Designing an antibody against a bacterial UPF0033 domain

A glutamate sat beside a proline in a short loop between two strands of the target, a bacterial UPF0033 domain-containing protein, and all three heavy-chain loops of the starting antibody Fv gathered around it. Every structure and every verdict on binding here was computed, not measured.

Target sequence: MSSDRIVDARGLSCPQPVLMTRRALEESGDLPLTVLVSTVTSRENVIRFGTSKGLKVSFEETPEGDFRVTFSR

Starting antibody: VH: QVQLVQSGAEVKKPGSSVKVSCKASGYTSTFGAFNWVRQAPGQGLEYLGIIRLSNGRTNYNEKFKGRVTITADKSTSTAYMELSSLRSEDTAVYYCARIDIIDIPKLTYTIVWGQGTMVTVSS VL: DVVMTQSPLSLPVTLGQPASISCRSSQSLLDSLGDNLLYWFQQRPGQSPRRLIYQGSNRYSGVPDRFSGSGSGTDFTLKISRVEAEDVGVYYCMQIRHRLSTFGQGTKLEIK

A model of the two together, with the target as the first chain:
């Protein structure tokens, strides 16, 4: 049984959240992939990146006030 | 051992302001969020707002119409809540509570409460 | 805002007997990972809130095993298998799934 894959990019600014996300996808195509980011800008950039790769993308605000962006097929 | 320690009790006159502090110790993360909650005598818990340590982002209960300001000093791991234009109905115990993730792979969120700060608004 | 409704609001219990407290939310408290962001707290007379249950059903360290949480989505229950004198106080549910966080009204547990 596999756990969800998590990329923790909280507190990081452009371009790091997208770069970390890209690296995670290059290391493995397994989904779902979840990315934690701290700003609306990072959230939008990660969403755009996943969408550009043809993935389904959703997000939600976390209890700490960060964002969790989830990629799926 | 994680804990939250709040500043001491305060007695204030109507129309003034109060600023309550909440210092976190024993935490290894700077990504937690401080929540402020109050409890008037004999009443339930009422949420005031939240601040995220990592970037200072806040959300407030609109019921207070801009009378509440929440700030944080990341270098001292301390959050502050200031309530202005005090009225007698603001008499309450004010609590801070901190939300943190304790297990990144599982994204487990826990909450720790401070001891509370009594604020009395009277002449 | 997400409304949290507790029942009963007053709960007299005989020592050694079980107690059960319901908490219902107006919206689902499940997050995208399938976890319920619902928390239970105890407040003894004159004291600050004491954490009991995180994420619907998990006890915090140091909480006696007579306390248990269950439920999912919108309906949650806190149970005490055998009420002790030290359990007197007010019990609150709290959601942190939706901004802003909200509390139930509280359930006052008393020994009769």
């Amino acid at each position: 049984m596999s756990s969800d894959r998590i990329v923790d990019a909280r507190g990081l600014s452009c371009p790091q959240p997208v770069l970390m996300t890209r690296r995670a996808l290059e290391e493995s195509g397994d989904l779902p992939l979840t990315v934690l980011v701290s700003t609306v800008t990072s959230r939008e950039n990660v969403i755009r990146f996943g969408t550009s790769k043809g993935l389904k993308v959703s997000f939600e605000e976390t209890p700490e006030g960060d964002f969790r962006v989830t990629f799926s097929r | 051992q994680v804990q939250l320690v709040q500043s001491g009790a305060e007695v204030k006159k109507p129309g003034s302001s109060v600023k309550v502090s909440c210092k976190a110790s024993g935490y290894t993360s700077t990504f937690g969020a401080f929540n402020w909650v109050r409890q008037a005598p004999g009443q339930g818990l009422e949420y005031l707002g939240i601040i995220r340590l990592s970037n200072g982002r806040t959300n407030y209960n609109e019921k207070f119409k801009g009378r509440v300001t929440i700030t944080a000093d990341k270098s001292t791991s301390t959050a502050y809540m200031e309530l202005s234009s005090l009225r007698s109905e603001d008499t309450a115990v004010y609590y801070c509570a901190r939300i943190d993730i304790i297990d990144i792979p599982k994204l487990t969120y826990t909450i720790v409460w401070g001891q509370g700060t009594m604020v009395t608004v009277s002449s | 805002d997400v409304v949290m409704t507790q029942s009963p609001l007053s709960l007299p219990v005989t020592l050694g007997q079980p107690a059960s407290i319901s908490c219902r939310s107006s919206q689902s408290l499940l997050d995208s990972l399938g976890d319920n962001l619902l928390y239970w707290f105890q407040q003894r007379p004159g004291q600050s809130p004491r954490r009991l249950i995180y994420q619907g059903s998990n006890r915090y360290s140091g909480v006696p095993d007579r306390f248990s949480g269950s439920g999912s989505g919108t309906d949650f229950t806190l149970k005490i298998s055998r009420v002790e004198a030290e359990d007197v106080g007010v019990y609150y549910c709290m959601q942190i799934r939706h901004r802003l966080s909200t509390f139930g009204q509280g359930t006052k547990l008393e020994i009769k």

That glutamate was Glu64. Antibody residues are marked heavy or light throughout, and unmarked residues belong to the target. Numbering is sequential along each chain. A script chose the swaps and made each mutant from the incumbent, the best design so far.

The first mutant was heavy R57N/L107D. Heavy Arg57, in CDR-H2, had made a salt bridge with Glu61 and a hydrogen bond to the Gly65 backbone, while heavy Leu107, in CDR-H3, had rested on Ile6, Leu36 and Arg68. Carrying these swaps, the antibody was predicted to bind less well, and the start remained the incumbent. No reliable pose emerged, but losing a salt bridge and putting a carboxylate against hydrophobic side chains were both plausible costs.

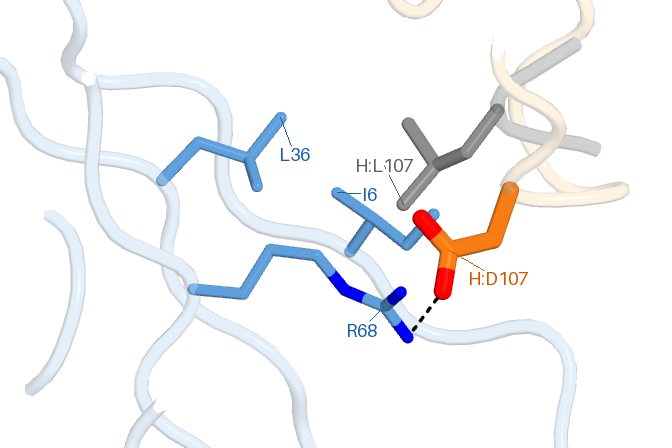
Heavy L107D beside Ile6, Leu36 and Arg68, with the old side chain gray, the new one orange and target residues blue. Only one of the repeated predictions is pictured each time, with dashes for its possible hydrogen bonds; only those that persist from model to model count as bonds in the text.

Next came heavy Y109D/light R99M. Heavy Tyr109 had covered Pro63 and Glu64 and hydrogen-bonded to Arg68. Light Arg99, in CDR-L3, had paired with Glu61 and bonded to the Thr62 backbone. Placed in the incumbent, the swaps shifted predicted binding unfavorably and were dropped. The mutant could not be positioned with confidence, so either the missing ring or the missing positive charge might have been responsible.

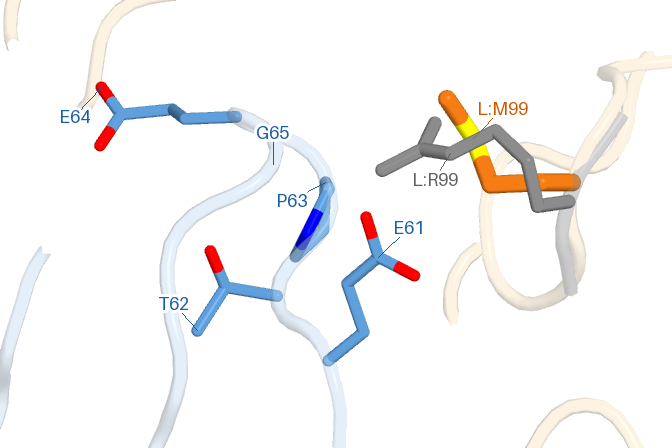
Light R99M laid onto the earlier design's pose, beside Glu61 through Gly65.

Heavy L107F replaced only the leucine lying on Ile6, Leu36 and Arg68. Within the antibody, this change increased predicted affinity, and the mutant became the incumbent. Phenylalanine touched the same residues, so the gain probably came from a broader, flatter side chain covering this strand surface more fully.

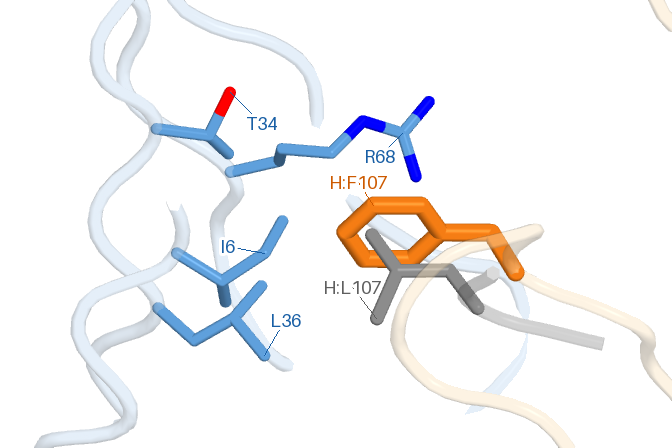
Heavy L107F with Ile6, Thr34, Leu36 and Arg68.

Light S32K changed a CDR-L1 serine that had hydrogen-bonded to Glu60 through both backbone and side chain. According to the prediction, it made the antibody worse at holding the target, and it was discarded. Lysine kept the backbone bond, lay against Glu60 and reached the Phe59 backbone, but formed no salt bridge. A short, well-placed hydroxyl was apparently worth more than an opposite charge that was merely nearby.

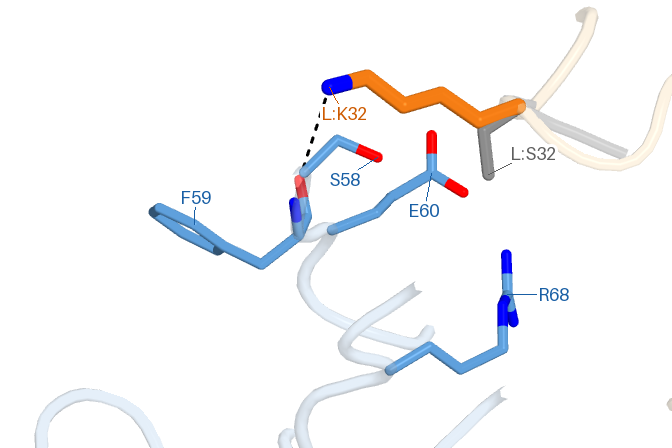
Light S32K with Ser58, Phe59, Glu60 and Arg68.

Heavy I101L/I104M altered CDR-H3, where heavy Ile101 only grazed Arg10 and Glu64 in the incumbent and heavy Ile104 leaned on Ile6. The prediction flagged an affinity gain, and both swaps were kept. Heavy Leu101 made a backbone hydrogen bond to Glu64, and heavy Met104 spread across Ile6, Asp8 and Leu36. Elsewhere, heavy Arg57 regained its salt bridge with Glu61 and heavy Ile99 met Pro63, although heavy Asp100 approached the like-charged Glu64 and heavy Tyr109 lost its bond to Arg68. The loop seemed to seat better overall, but neither swap could be credited alone.

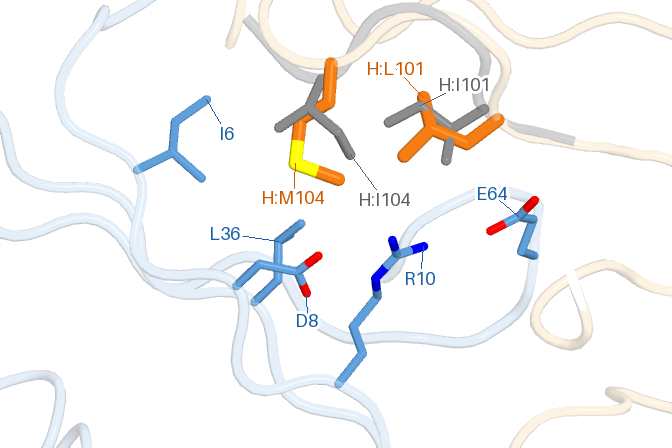
Heavy I101L/I104M with Ile6, Asp8, Arg10, Leu36 and Glu64.

In heavy R52T/light L33V, the outgoing CDR-H2 arginine had paired with Glu61 and lain against Glu64 and Gly65, and the leucine had touched Arg68. Grafting the swaps onto the incumbent improved its modelled grip, and both were carried forward. Heavy Thr52 gave up the salt bridge but kept the packing and hydrogen-bonded to the Glu64 backbone, while light Val33 still touched Arg68. A small polar residue may have fitted the target's loop more closely, though the valine could also have contributed.

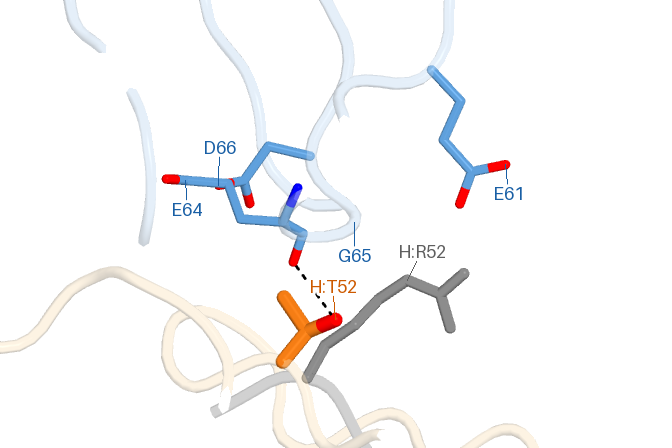
Heavy R52T with Glu61, Glu64, Gly65 and Asp66.

Heavy G32N/L101K replaced a CDR-H1 glycine that skimmed Glu64 and the leucine whose backbone bonded to it. With these swaps, predicted binding was severely impaired, and the incumbent stayed. The asparagine made little contact, while heavy Lys101 lost the backbone bond and sat near Arg10. Heavy Tyr109 gained a bond to Glu64, but heavy Met104 came away from Ile6, Asp8 and Leu36. Repulsion between the lysine and Arg10 may have dislodged CDR-H3.

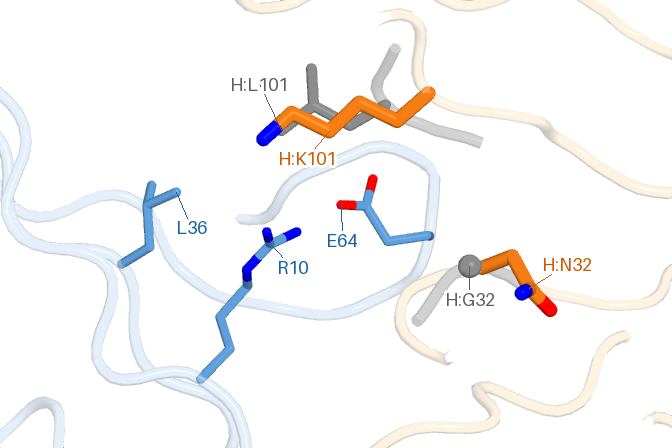
Heavy G32N/L101K with Arg10, Leu36 and Glu64.

Heavy S54D/Y109R followed. Heavy Ser54 had hydrogen-bonded to Ser38 and Asp66, and heavy Tyr109 lay over Pro63 and Glu64, bonded once more to Arg68 in this incumbent. The swaps shifted computed binding sharply for the worse and were rejected. There was no trustworthy pose to inspect. An aspartate beside Asp66 and an arginine beside Arg68 would each, however, have replaced a hydrogen bond with likely repulsion.

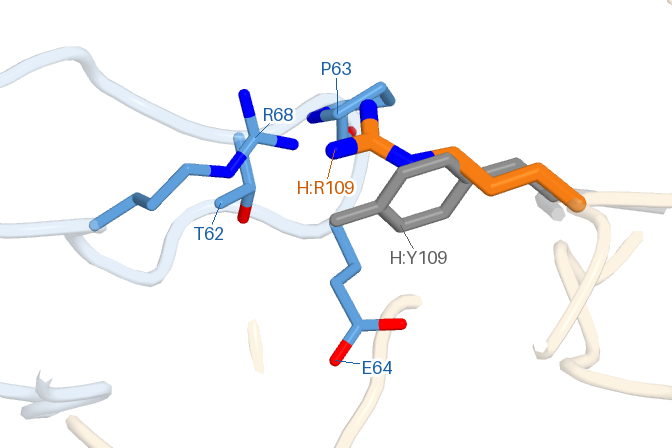
Heavy Y109R laid onto the earlier design's pose, beside Thr62, Pro63, Glu64 and Arg68.

Heavy P105N/light R97Q exchanged a proline at the fringe of Asp4 and Ile6 and an arginine that lay against Glu60 in a salt bridge. The change decreased predicted affinity and was not kept. Heavy Asn105 only brushed Ile6, and light Gln97 scarcely reached Glu60. The lost charge pair was the visible cost, although removing proline might also have made CDR-H3 floppier.

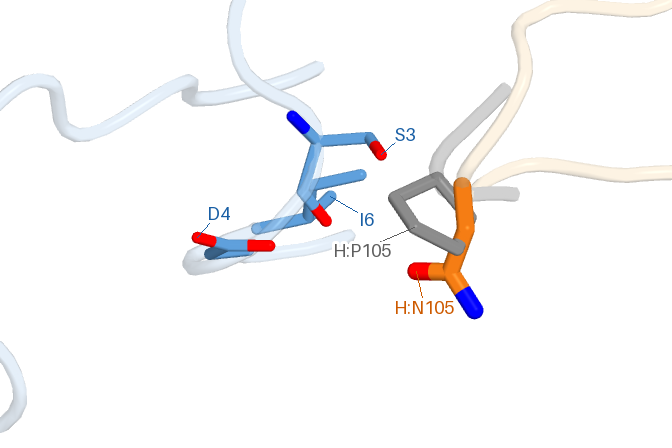
Heavy P105N with Ser3, Asp4 and Ile6.

Heavy F107E/light R99K changed the phenylalanine on Ile6, Leu36 and Arg68 and the arginine paired with Glu61. The prediction made this mutant far worse at holding the target, and it was set aside. Light Lys99 preserved its salt bridge, and heavy Glu107 even formed one with Arg68 while still touching Ile6. Yet both heavy Glu107 and heavy Met104 lost Leu36, suggesting that a new charge pair could not repay the loss of hydrophobic cover.

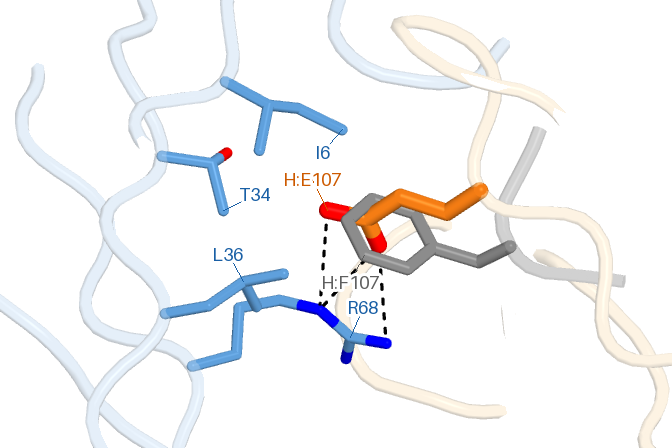
Heavy F107E with Ile6, Thr34, Leu36 and Arg68.

Heavy T52R/F107L put starting residues back in place of the threonine bonded to the Glu64 backbone and the phenylalanine on Ile6, Leu36 and Arg68. It was flagged for a large predicted loss of affinity, and the incumbent stood. Heavy Arg52 recovered its salt bridge with Glu61 but lacked the backbone bond, and heavy Leu107 missed Leu36. Light Arg99 gained a bond to the Thr62 backbone, while heavy Ser54 lost Ser38 and light Val33 lost Arg68. Given the earlier single swap, the leucine probably explained some of the loss, and the bulky arginine may also have disturbed CDR-H2.

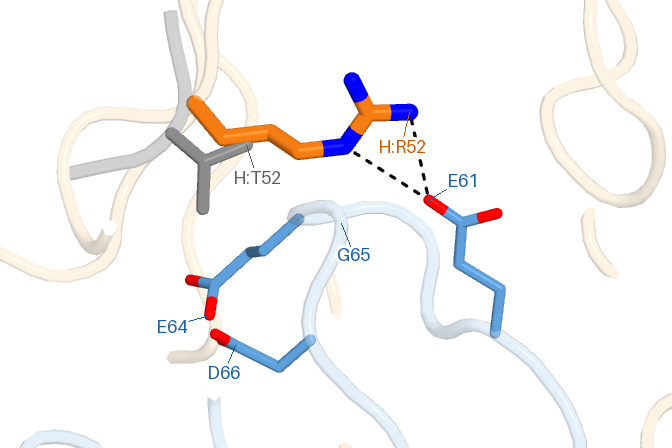
Heavy T52R with Glu61, Glu64, Gly65 and Asp66.

Light D31G/R97G removed side chains on either side of a charge balance: the aspartate had sat near the like-charged Glu60, and the arginine had formed a salt bridge with it. Grafting in the glycines greatly loosened the modelled grip, so neither was retained. Light Gly31 hardly met Glu60 and light Gly97 had no lasting contact. Light Asp35 now paired with Arg68 but also came close to Glu60. Glu60 had thus lost its positive partner while still facing an acid, and the glycines may have slackened both loops.

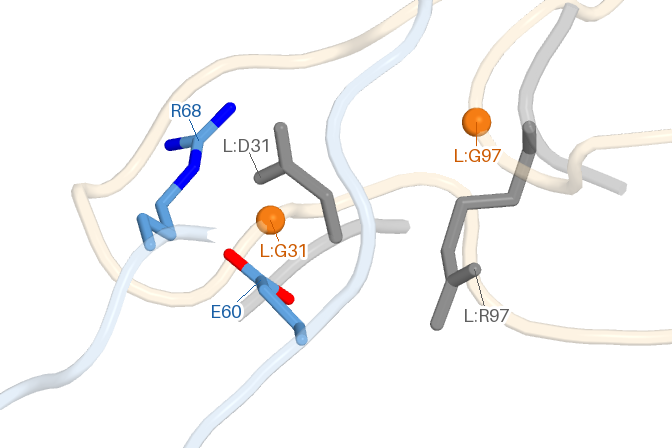
Light D31G/R97G with Glu60 and Arg68.

Heavy M104R/F107S replaced the methionine on Ile6, Asp8 and Leu36 and the phenylalanine on Ile6, Leu36 and Arg68. Carrying both, the antibody was impaired in predicted binding and did not displace the incumbent. Heavy Arg104 paired with Asp8 but also neared Arg10, and heavy Ser107 made only glancing contact with Ile6 and Arg68. Again, polar side chains seemed a poor exchange for nonpolar packing on these strands.

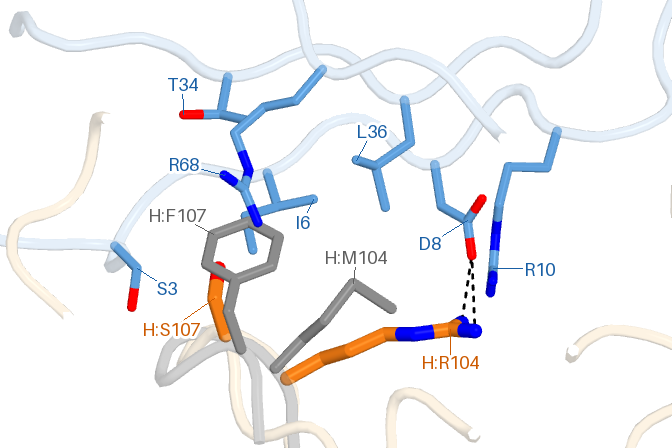
Heavy M104R/F107S with Ile6, Asp8, Arg10, Leu36 and Arg68.

Heavy G32S/light R99L altered the glycine at the edge of Glu64 and the arginine paired with Glu61. Placed in the incumbent, the swaps caused a large unfavorable shift in predicted binding and were dropped. The pose was too uncertain to explain the result. Leucine could not have kept the salt bridge, but both mutants that replaced heavy Gly32 fared badly too, so a lack of room there remained possible.

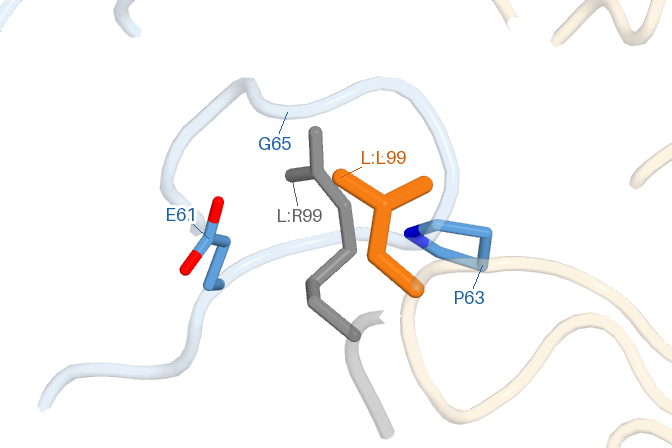
Light R99L with Glu61, Pro63 and Gly65.

Heavy T52Y/N55E lay within CDR-H2. The threonine had nestled against Glu64 and Gly65, bonding to the Glu64 backbone, and the asparagine had bonded to the Ser38 backbone. The change greatly decreased predicted affinity and was rejected. The antibody shifted, leaving heavy Tyr52 on Gly65 and heavy Glu55 on Thr39, with neither backbone bond. Heavy Ala33 lost Glu64, and heavy Ser54 lost Ser38 and Asp66. The ring may have been too large, or the added acid unwelcome near an acidic loop.

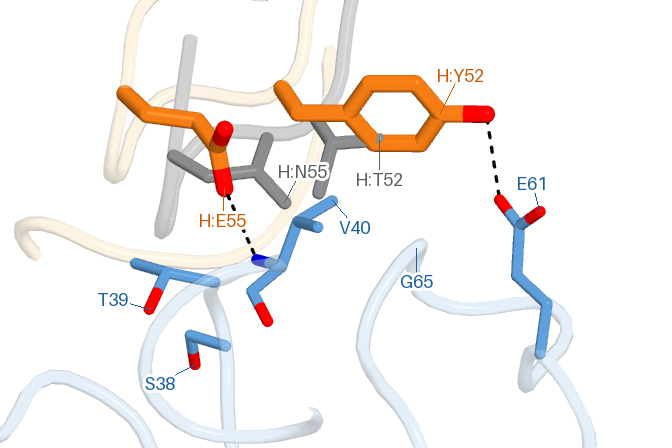
Heavy T52Y/N55E with Ser38, Thr39, Glu61 and Gly65, the old antibody laid onto the new pose.

Heavy F31W/D100S changed a CDR-H1 phenylalanine resting on Arg10 and a CDR-H3 aspartate that just reached Glu64. According to the prediction, the antibody became better at holding the target, and the mutant took over as incumbent. Heavy Trp31 covered Arg10 and Gly11 and hydrogen-bonded to the Arg10 backbone, while heavy Ser100 remained marginal. Heavy Asn55 also settled against Ser38, heavy Phe107 reached Thr34, and light Arg99 bonded to the Thr62 backbone. Tryptophan offered a larger ring with a hydrogen-bond donor, and serine removed a negative charge near Glu64. Either could have helped.

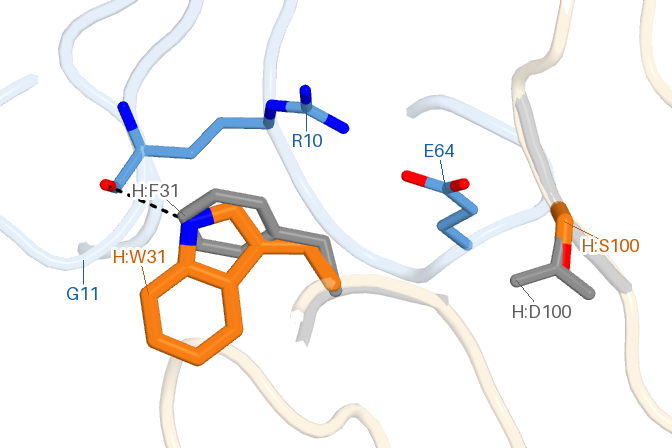
Heavy F31W/D100S with Arg10, Gly11 and Glu64.

That mutant was the best design overall, carrying heavy F31W/R52T/D100S/I101L/I104M/L107F and light L33V. It was predicted to bind far better than the start, with a confidently modelled interface.

Final antibody: VH: QVQLVQSGAEVKKPGSSVKVSCKASGYTSTWGAFNWVRQAPGQGLEYLGIITLSNGRTNYNEKFKGRVTITADKSTSTAYMELSSLRSEDTAVYYCARISLIDMPKFTYTIVWGQGTMVTVSS VL: DVVMTQSPLSLPVTLGQPASISCRSSQSLLDSVGDNLLYWFQQRPGQSPRRLIYQGSNRYSGVPDRFSGSGSGTDFTLKISRVEAEDVGVYYCMQIRHRLSTFGQGTKLEIK

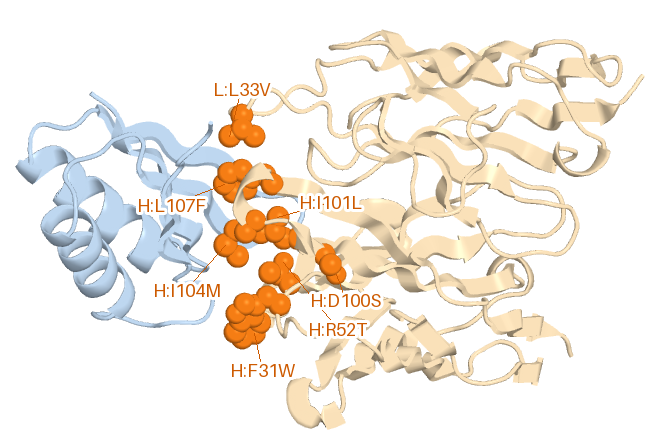
The whole final complex, with the target pale blue, the antibody pale orange and side chains that differ from the start as orange spheres.

Taken together, the predictions favored broad nonpolar side chains on the strand surface around Ile6, Thr34 and Leu36: methionine at heavy 104 and phenylalanine at heavy 107, the latter being the only gain traced to a single swap. Around Pro63 and Glu64 they favored a small hydrogen-bonding threonine at heavy 52, leucine at heavy 101 and the retained tyrosine at heavy 109, with glycine at heavy 32 and a neutral residue at heavy 100. Tryptophan at heavy 31 suited Arg10 and Gly11, and neutral polar residues at heavy 54 and 55 suited Ser38.

Along the acidic edge, the favored designs kept light Ser32 and light Arg97 on Glu60, and heavy Arg57 and light Arg99 on Glu61. Most of these preferences were inferred from paired swaps. The predictions went against mutants that stripped those glutamates of their partners, put bulk at heavy 52, brought positive charge near Arg10 or added acid to CDR-H2, and against those that traded hydrophobic cover for a new salt bridge.